Biochemist: The target is bifunctional 4-hydroxy-2-oxoglutarate aldolase/2-dehydro-3-deoxy-phosphogluconate aldolase from an unclassified Streptomyces.

Target sequence: MHQTTSGQPDPIDTTGDVREALSAYRVLPVVVTDDPHIAQPLAEALLAGGLPLLEITLRTPHALQVLAALRDVPGVSVGAGSVLNAQEAEAAIATGARYLVTPGYSRAVNDTARQAGIPVIAGVATATEMMRALDDGHDLVKYFPAGAGGPSALKALAAPLRGLRFVPTGGITAQSAAQWLQLESVVAVGGSWMVTPQLLSERSFSTVTELARGAVALAAQSRTPGQPPVGAGSSR

Starting minibinder: SDEKEEAFQKALKKVKKLIKKLRKKGRGNLTRKDRKELRDARFELIEIFFSGGLPNNPKTKKQFSEMFREYMRLMRRRR

Structure prediction before any mutation:
């Protein structure tokens, strides 16, 4: 079904960019693994759970091989996370990353990606970095590490920063995700609770699917009554 | 330092030689074996570059980015 069916395109190709895709799915699995052999069953499990976007962090020696294997699975959009410099950006892009995610704000990474036509979800933690992102034309950033200040800190930081939306990441759990998703400025959350290293090493893909379905259901329930759906360009 | 750079230069030569060979062969004529050989050589180069402190060396940094651009030109669909 998801292999070569004409009805299951890459979600970024369908929506036009990663920002609209994140608005539609609202949960971004953040994956840490060194084993390329699990790439296909992992992708299939996430798709079965309703989460076609994922981020592979560049924190393991074989992370780029994992990314390459995921790039071959139909229906999935894979990004590279923990991208620290221009050369890592270049390697990830050459391997097939559809977007980059950085832990902090790096103009070197941003410029490399822009030249290659690849979007970046740049990491920010402070008002100064958020203002820099706005000045540079970003409208969606990663708030990282989210758990340090919690949703109240982000709400305070975001209040004066019109036009900026967030993907809080770091320390978010199944139990805490709703608090983040209820914030008007939050488009999606990044998290690993459905794709922990332990689940992956044990090859517990039915559990990955179950947790992904739970995340999708949680996201569907977290919209504030009377507000338009996030990603208004997709007519929800 | 010299040993790290020597390993990098050897791996870089291998990748560049493969890119040149495959460009002459033509992108439409690349076999599965050709693509795997280039992929493996490229991953070896990447591993050496990042494990050895070479990203802080201006020469090797420039060479790595030049290889990236050559690879992208090979793999880009023609117009």

Structural biologist: All structures and binding effects here are computed predictions, so experiments might show something different.

Biochemist: The first mutant of the binder has methionine in place of Lys61 and isoleucine in place of Phe64. Both original residues, in helix 3, rest against target Gln87. Should this pair be avoided?

Structural biologist: Yes, predicted binding drops, so the starting sequence remains the working design. No reliable bound arrangement emerges. Either replacement might disturb the fit around target Gln87.

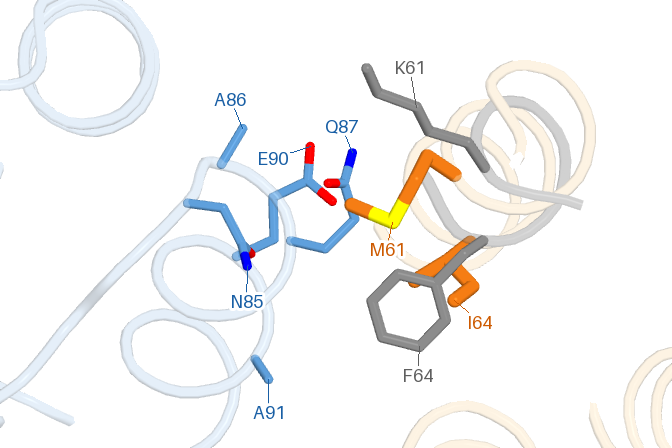
Methionine in place of Lys61 and isoleucine in place of Phe64, overlaid on the earlier pose near target Gln87 and Glu90, with old side chains gray, new ones orange and target residues blue. Each close-up shows one of several predicted models, with close polar atoms joined by dashes; the text follows the consensus of the predictions, so the two can differ.

Biochemist: Next come leucine in place of Glu47 in helix 2, and phenylalanine in place of Tyr71 and arginine in place of Met72 in helix 3. Glu47 has no steady partner, Tyr71 lies against target Ala94, and Met72 grazes it. Your verdict?

Structural biologist: Highly beneficial in the predictions, and this becomes the working design. Leu47 meets target Gln65, while Arg72 forms a salt bridge with target Glu90 and touches target Ala116. The added packing and charge pairing probably outweigh the losses: Phe71 has no steady contact, and binder Ser65 and Phe68 let go of target Glu90 and Ile93, respectively. No single replacement can take the credit.

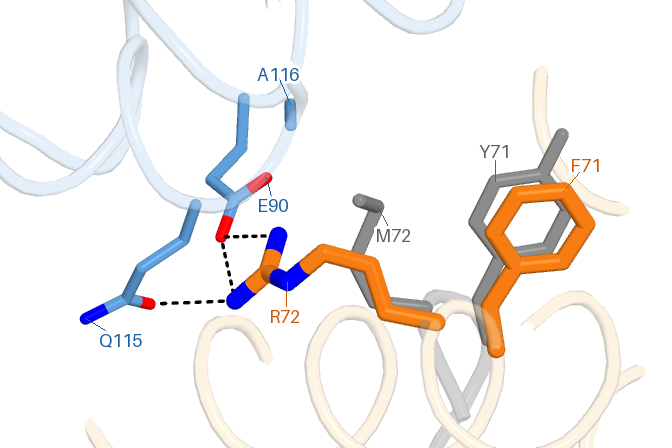
Arginine in place of Met72 and phenylalanine in place of Tyr71 near target Glu90 and Ala116, with the old binder overlaid on the new pose.

Biochemist: Take asparagine in place of Arg39, which sits in helix 2 near target Arg71, and methionine in place of Phe64, against target Gln87. Is affinity enhanced over the working design?

Structural biologist: No, predicted affinity is greatly diminished, and the binder's placement becomes uncertain. Removing one of two neighboring positive charges ought to ease repulsion, so losing the aromatic ring may be the problem.

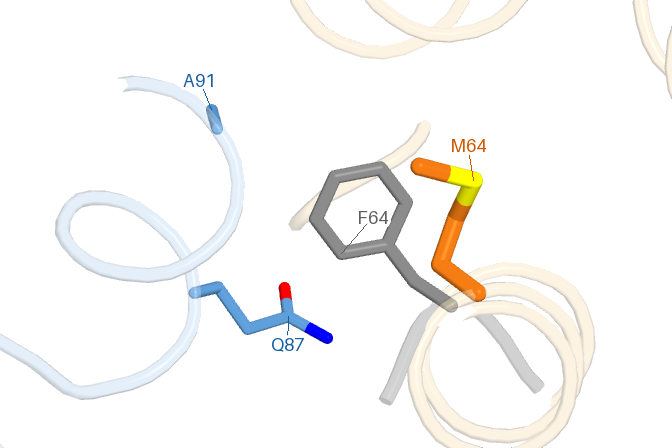
Methionine in place of Phe64, beside target Gln87 and Ala91.

Biochemist: Could tyrosines in place of Lys61 and Phe64, both touching target Gln87, give a tighter hold?

Structural biologist: No, the modelled hold is much looser, with no dependable pose. Tyrosine keeps a ring at binder position 64, so perhaps its hydroxyl fits poorly, or a second ring at 61 crowds the site.

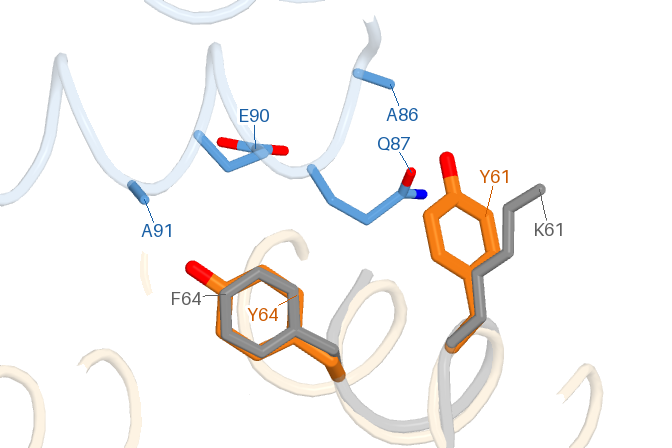
Tyrosines in place of Lys61 and Phe64, overlaid on the earlier pose near target Gln87 and Glu90.

Biochemist: Now lysine in place of Arg42, aspartate in place of Ser51 and methionine in place of Arg72. In helix 2, Arg42 grazes target Ala94 and Ser51 has no steady partner, while Arg72 engages target Glu90 and Ala116. A colleague asks whether this binds more poorly than the working design. Your opinion?

Structural biologist: Yes, it is predicted to bind far more poorly. Met72 still touches target Ala116 but cannot form the salt bridge, and binder Phe64 shifts from target Gln87 to Ala91. Those changes may matter, though there are gains too. Lys42 packs against target Ala94 and hydrogen-bonds to its backbone, binder Arg39 pairs with target Asp72, and binder Ser65 regains target Glu90. The contacts don't readily explain so large a drop.

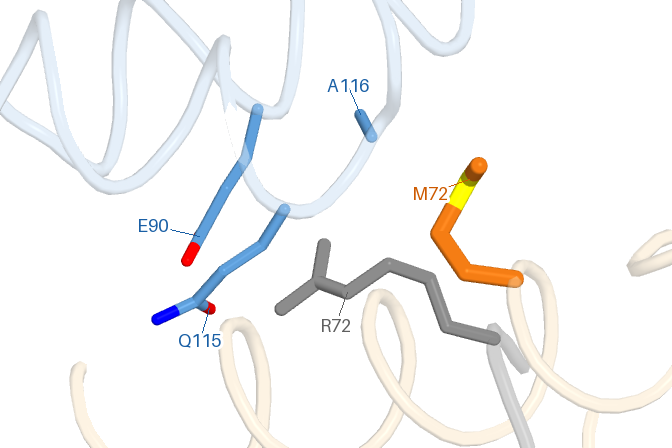
Methionine in place of Arg72, near target Glu90, Gln115 and Ala116.

Biochemist: Consider lysine in place of Arg42, methionine in place of Ile46 and leucine in place of Phe68. Arg42 brushes target Ala94, Ile46 in helix 2 meets target Ala91, and Phe68 in helix 3 covers target Glu90 and Ala94. Should these be avoided?

Structural biologist: As a set, yes. Computed binding falls sharply, and no convincing complex emerges. The target's small alanines may need the shapes of a branched isoleucine and a broad ring to cover them.

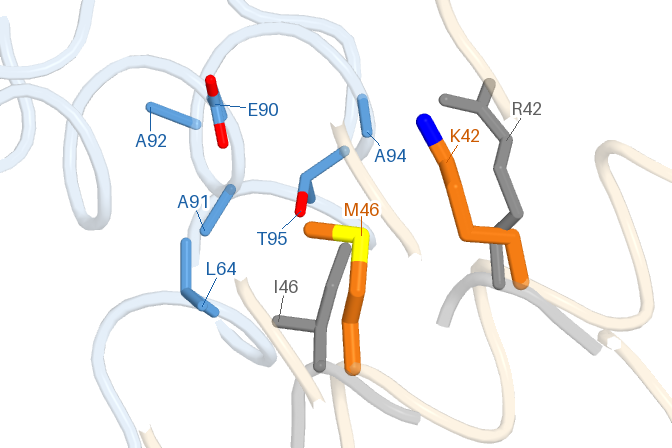
Methionine in place of Ile46 and lysine in place of Arg42, near target Ala91, Ala94 and Thr95.

Biochemist: What is the verdict on histidine in place of Ile46 and lysine in place of Phe68, at those same contacts with target Ala91, Glu90 and Ala94?

Structural biologist: Strongly detrimental, by prediction, with no trustworthy pose. Lysine could in principle pair with target Glu90, but this patch seems to prefer well-fitted nonpolar side chains.

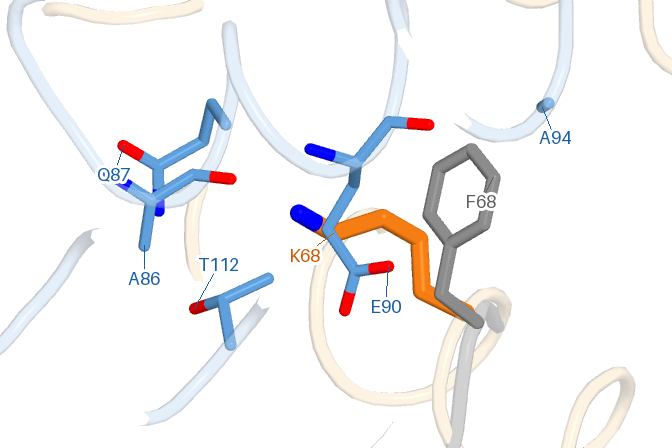
Lysine in place of Phe68, overlaid on the earlier pose near target Glu90 and Ala94.

Biochemist: Another mutant has asparagine in place of Phe43 and alanine in place of Arg72. Phe43, in helix 2, nestles among target Leu64, Gln65, Ala68 and Thr95, and Arg72 meets target Glu90 and Ala116. Is affinity enhanced?

Structural biologist: No, expected affinity is much diminished, and the binder has no clear placement. Both side chains shrink, probably sacrificing hydrophobic packing at one site and reach and charge at the other.

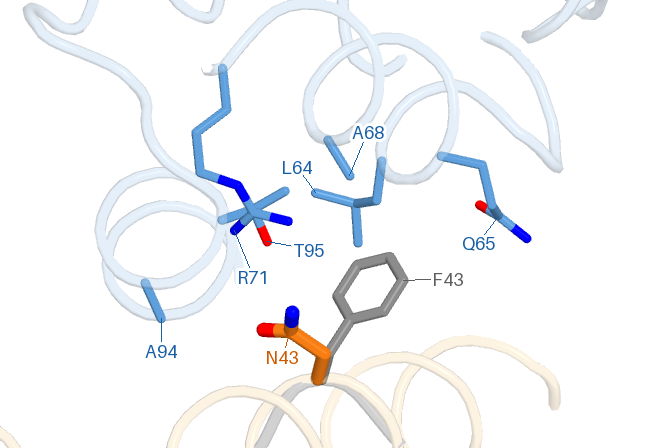
Asparagine in place of Phe43, overlaid on the earlier pose near target Leu64, Gln65, Ala68 and Thr95.

Biochemist: Could lysine in place of Arg39, near target Arg71, and tyrosine in place of Phe49, which reaches target Gln87 from helix 2, tighten the hold?

Structural biologist: No, the predicted hold is looser. Lys39 has no steady contact, and Tyr49 only skims target Gln87. Reduced packing there may outweigh any relief from charge repulsion.

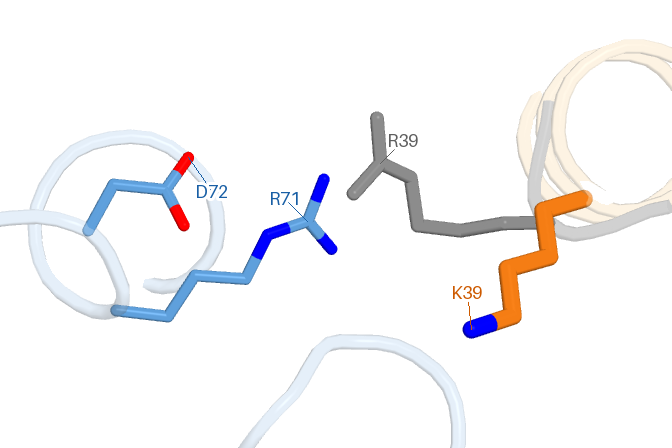
Lysine in place of Arg39, near target Arg71 and Asp72.

Biochemist: Now alanine in place of Arg39 and glutamine in place of Phe64, the neighbors of target Arg71 and Gln87, respectively. My colleague wonders whether this binds more poorly. Does it?

Structural biologist: Yes, far more poorly in the predictions, with no reliable pose to inspect. Four different replacements of binder Phe64 have now accompanied losses. That suggests its nonpolar ring matters, although it never changes alone.

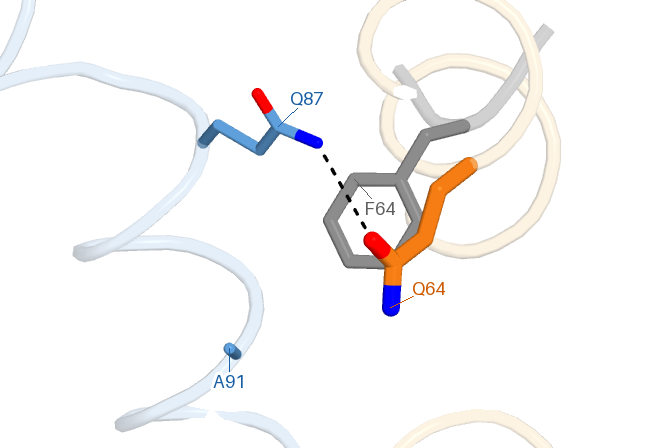
Glutamine in place of Phe64, beside target Gln87 and Ala91.

Biochemist: Take phenylalanine in place of Arg42, which grazes target Ala94, and leucine in place of Pro55, a loop residue without a steady partner. Should they be avoided?

Structural biologist: No, they boost predicted binding, and both join the working design. Phe42 settles against target Ala94 and Leu55 against target Gln87. Binder Ser65 regains its hydrogen bond to target Glu90, and binder Phe68 adds target Ile93 and Ala116. Broader packing probably explains the gain. Meanwhile, binder Phe50 leaves target Leu64, and binder Arg72 loses its salt bridge to target Glu90, so that bridge appears dispensable here.

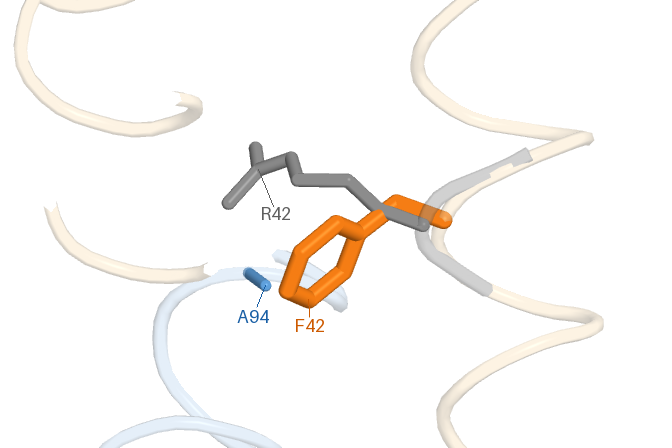
Phenylalanine in place of Arg42, beside target Ala94.

Biochemist: Your verdict on glutamate in place of Gly28, in a loop, and alanine in place of Ile48, in helix 2? Neither original residue steadily touches the target.

Structural biologist: Neutral, as modelled, so the working design stays. Neither new residue makes a lasting contact, which probably explains the indifference.

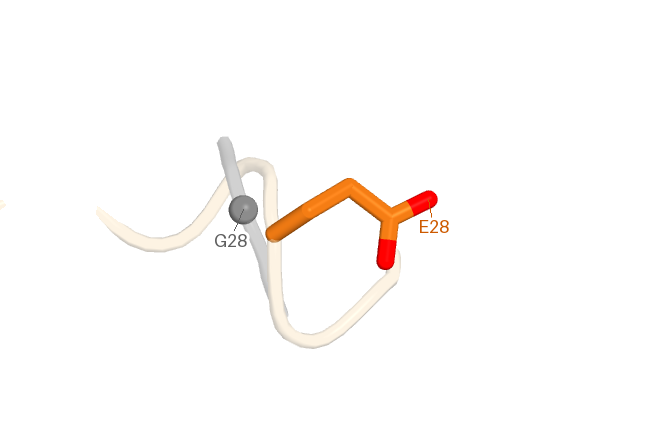
Glutamate in place of Gly28, with no target residue close enough to draw.

Biochemist: Next are arginine in place of Glu6, isoleucine in place of Leu18 and arginine in place of Lys61. The first two positions, in helix 1, lack steady target contacts, while Lys61 leans on target Gln87. Is affinity enhanced?

Structural biologist: No, predicted affinity is comparable, and none is kept. Arg6 and Ile18 stay off the interface. Arg61 preserves the contact with target Gln87, plausibly because it is long and positive like lysine.

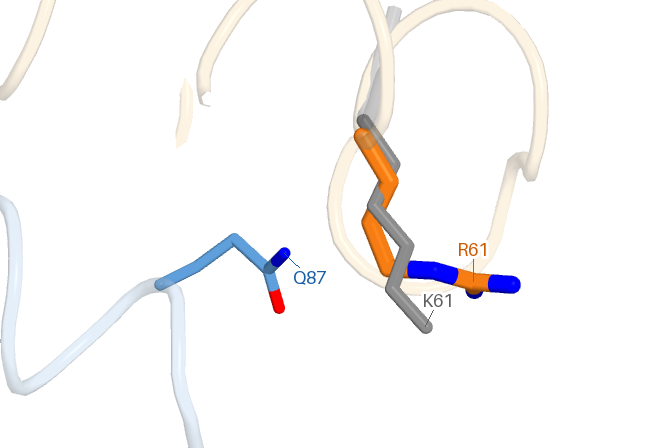
Arginine in place of Lys61, beside target Gln87.

Biochemist: Could lysine in place of Arg27, a loop residue with no steady partner, plus arginine in place of Lys61 at target Gln87, give a tighter hold?

Structural biologist: No, the computed hold stays similar, and the working design stands. Lys27 finds no partner, and Arg61 rests on target Gln87. Binder Phe64 also picks up target Ala91, apparently too small a gain to matter.

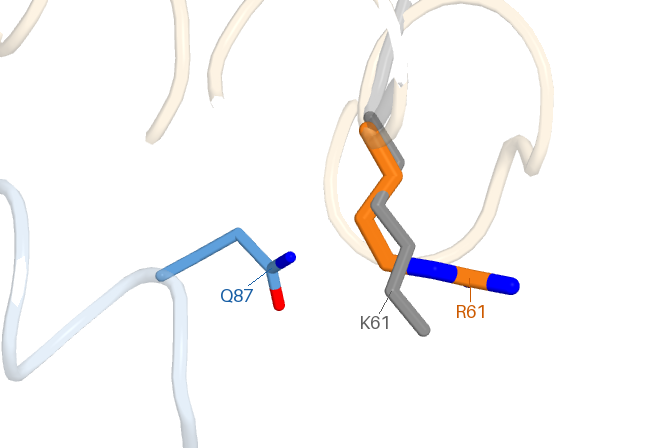
Target Gln87 with arginine in place of the binder's Lys61.

Biochemist: Consider asparagine in place of Gly53, a loop residue lacking steady target contact, with arginine in place of Lys61, again at target Gln87. My colleague asks whether this one binds more poorly. What do you think?

Structural biologist: No, predicted binding is comparable, and neither is carried forward. Asn53 gains no stable contact and Arg61 still meets target Gln87, so the interface seems little changed.

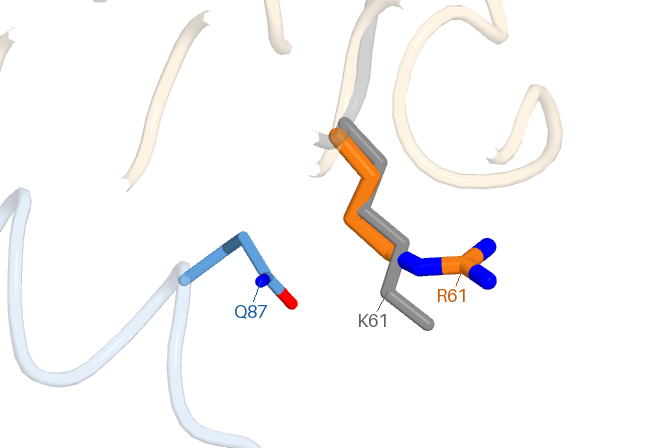
Arginine in place of Lys61, next to target Gln87.

Biochemist: Which design comes out best overall?

Structural biologist: The one with phenylalanine in place of Arg42, leucine in place of Glu47, leucine in place of Pro55, phenylalanine in place of Tyr71 and arginine in place of Met72. It is predicted to bind far better than the start, with a confidently modelled interface.

Its sequence: SDEKEEAFQKALKKVKKLIKKLRKKGRGNLTRKDRKELRDAFFELILIFFSGGLLNNPKTKKQFSEMFREFRRLMRRRR

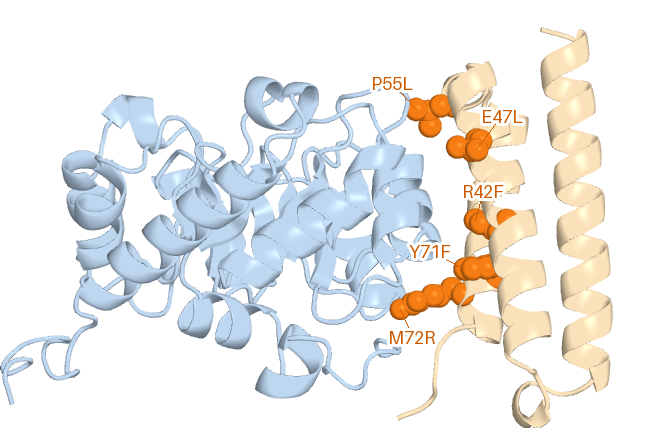
The whole final complex, with the target pale blue, the binder pale orange and side chains that differ from the start as orange spheres.

Biochemist: So what does this target want from a binder?

Structural biologist: The predictions favor large nonpolar side chains spread over the target's helices. From binder helix 2, Phe43 covers target Leu64, Gln65, Ala68 and Thr95, while Phe42, Ile46 and Leu47 meet target Ala94, Ala91 and Gln65, respectively. Target Gln87 is surrounded by binder Phe49, Phe50, Leu55, Phe64 and a long positive side chain at 61, either lysine or arginine. Binder Phe68 spans target Glu90, Ile93, Ala94 and Ala116, and in this complex binder Phe71 also reaches target Ala94.

Polar contacts complete the fit. The binder's small Ser65 hydrogen-bonds to target Gln87 and Glu90. Its Arg72 and Arg76 bond to the backbone of target Ala116 and Gln115, respectively, with Arg72 also lying against target Ile93 and Ile118.

The predictions disfavor mutants that trade binder Phe43, Ile46, Phe49, Phe64 or Phe68 for smaller, more flexible or more polar residues, even tyrosine at 49 or 64. Mutants lacking binder Arg72 or Arg39 also lose ground, despite the like charge near Arg39. Since the replacements all come in groups, these preferences are inferred from combinations.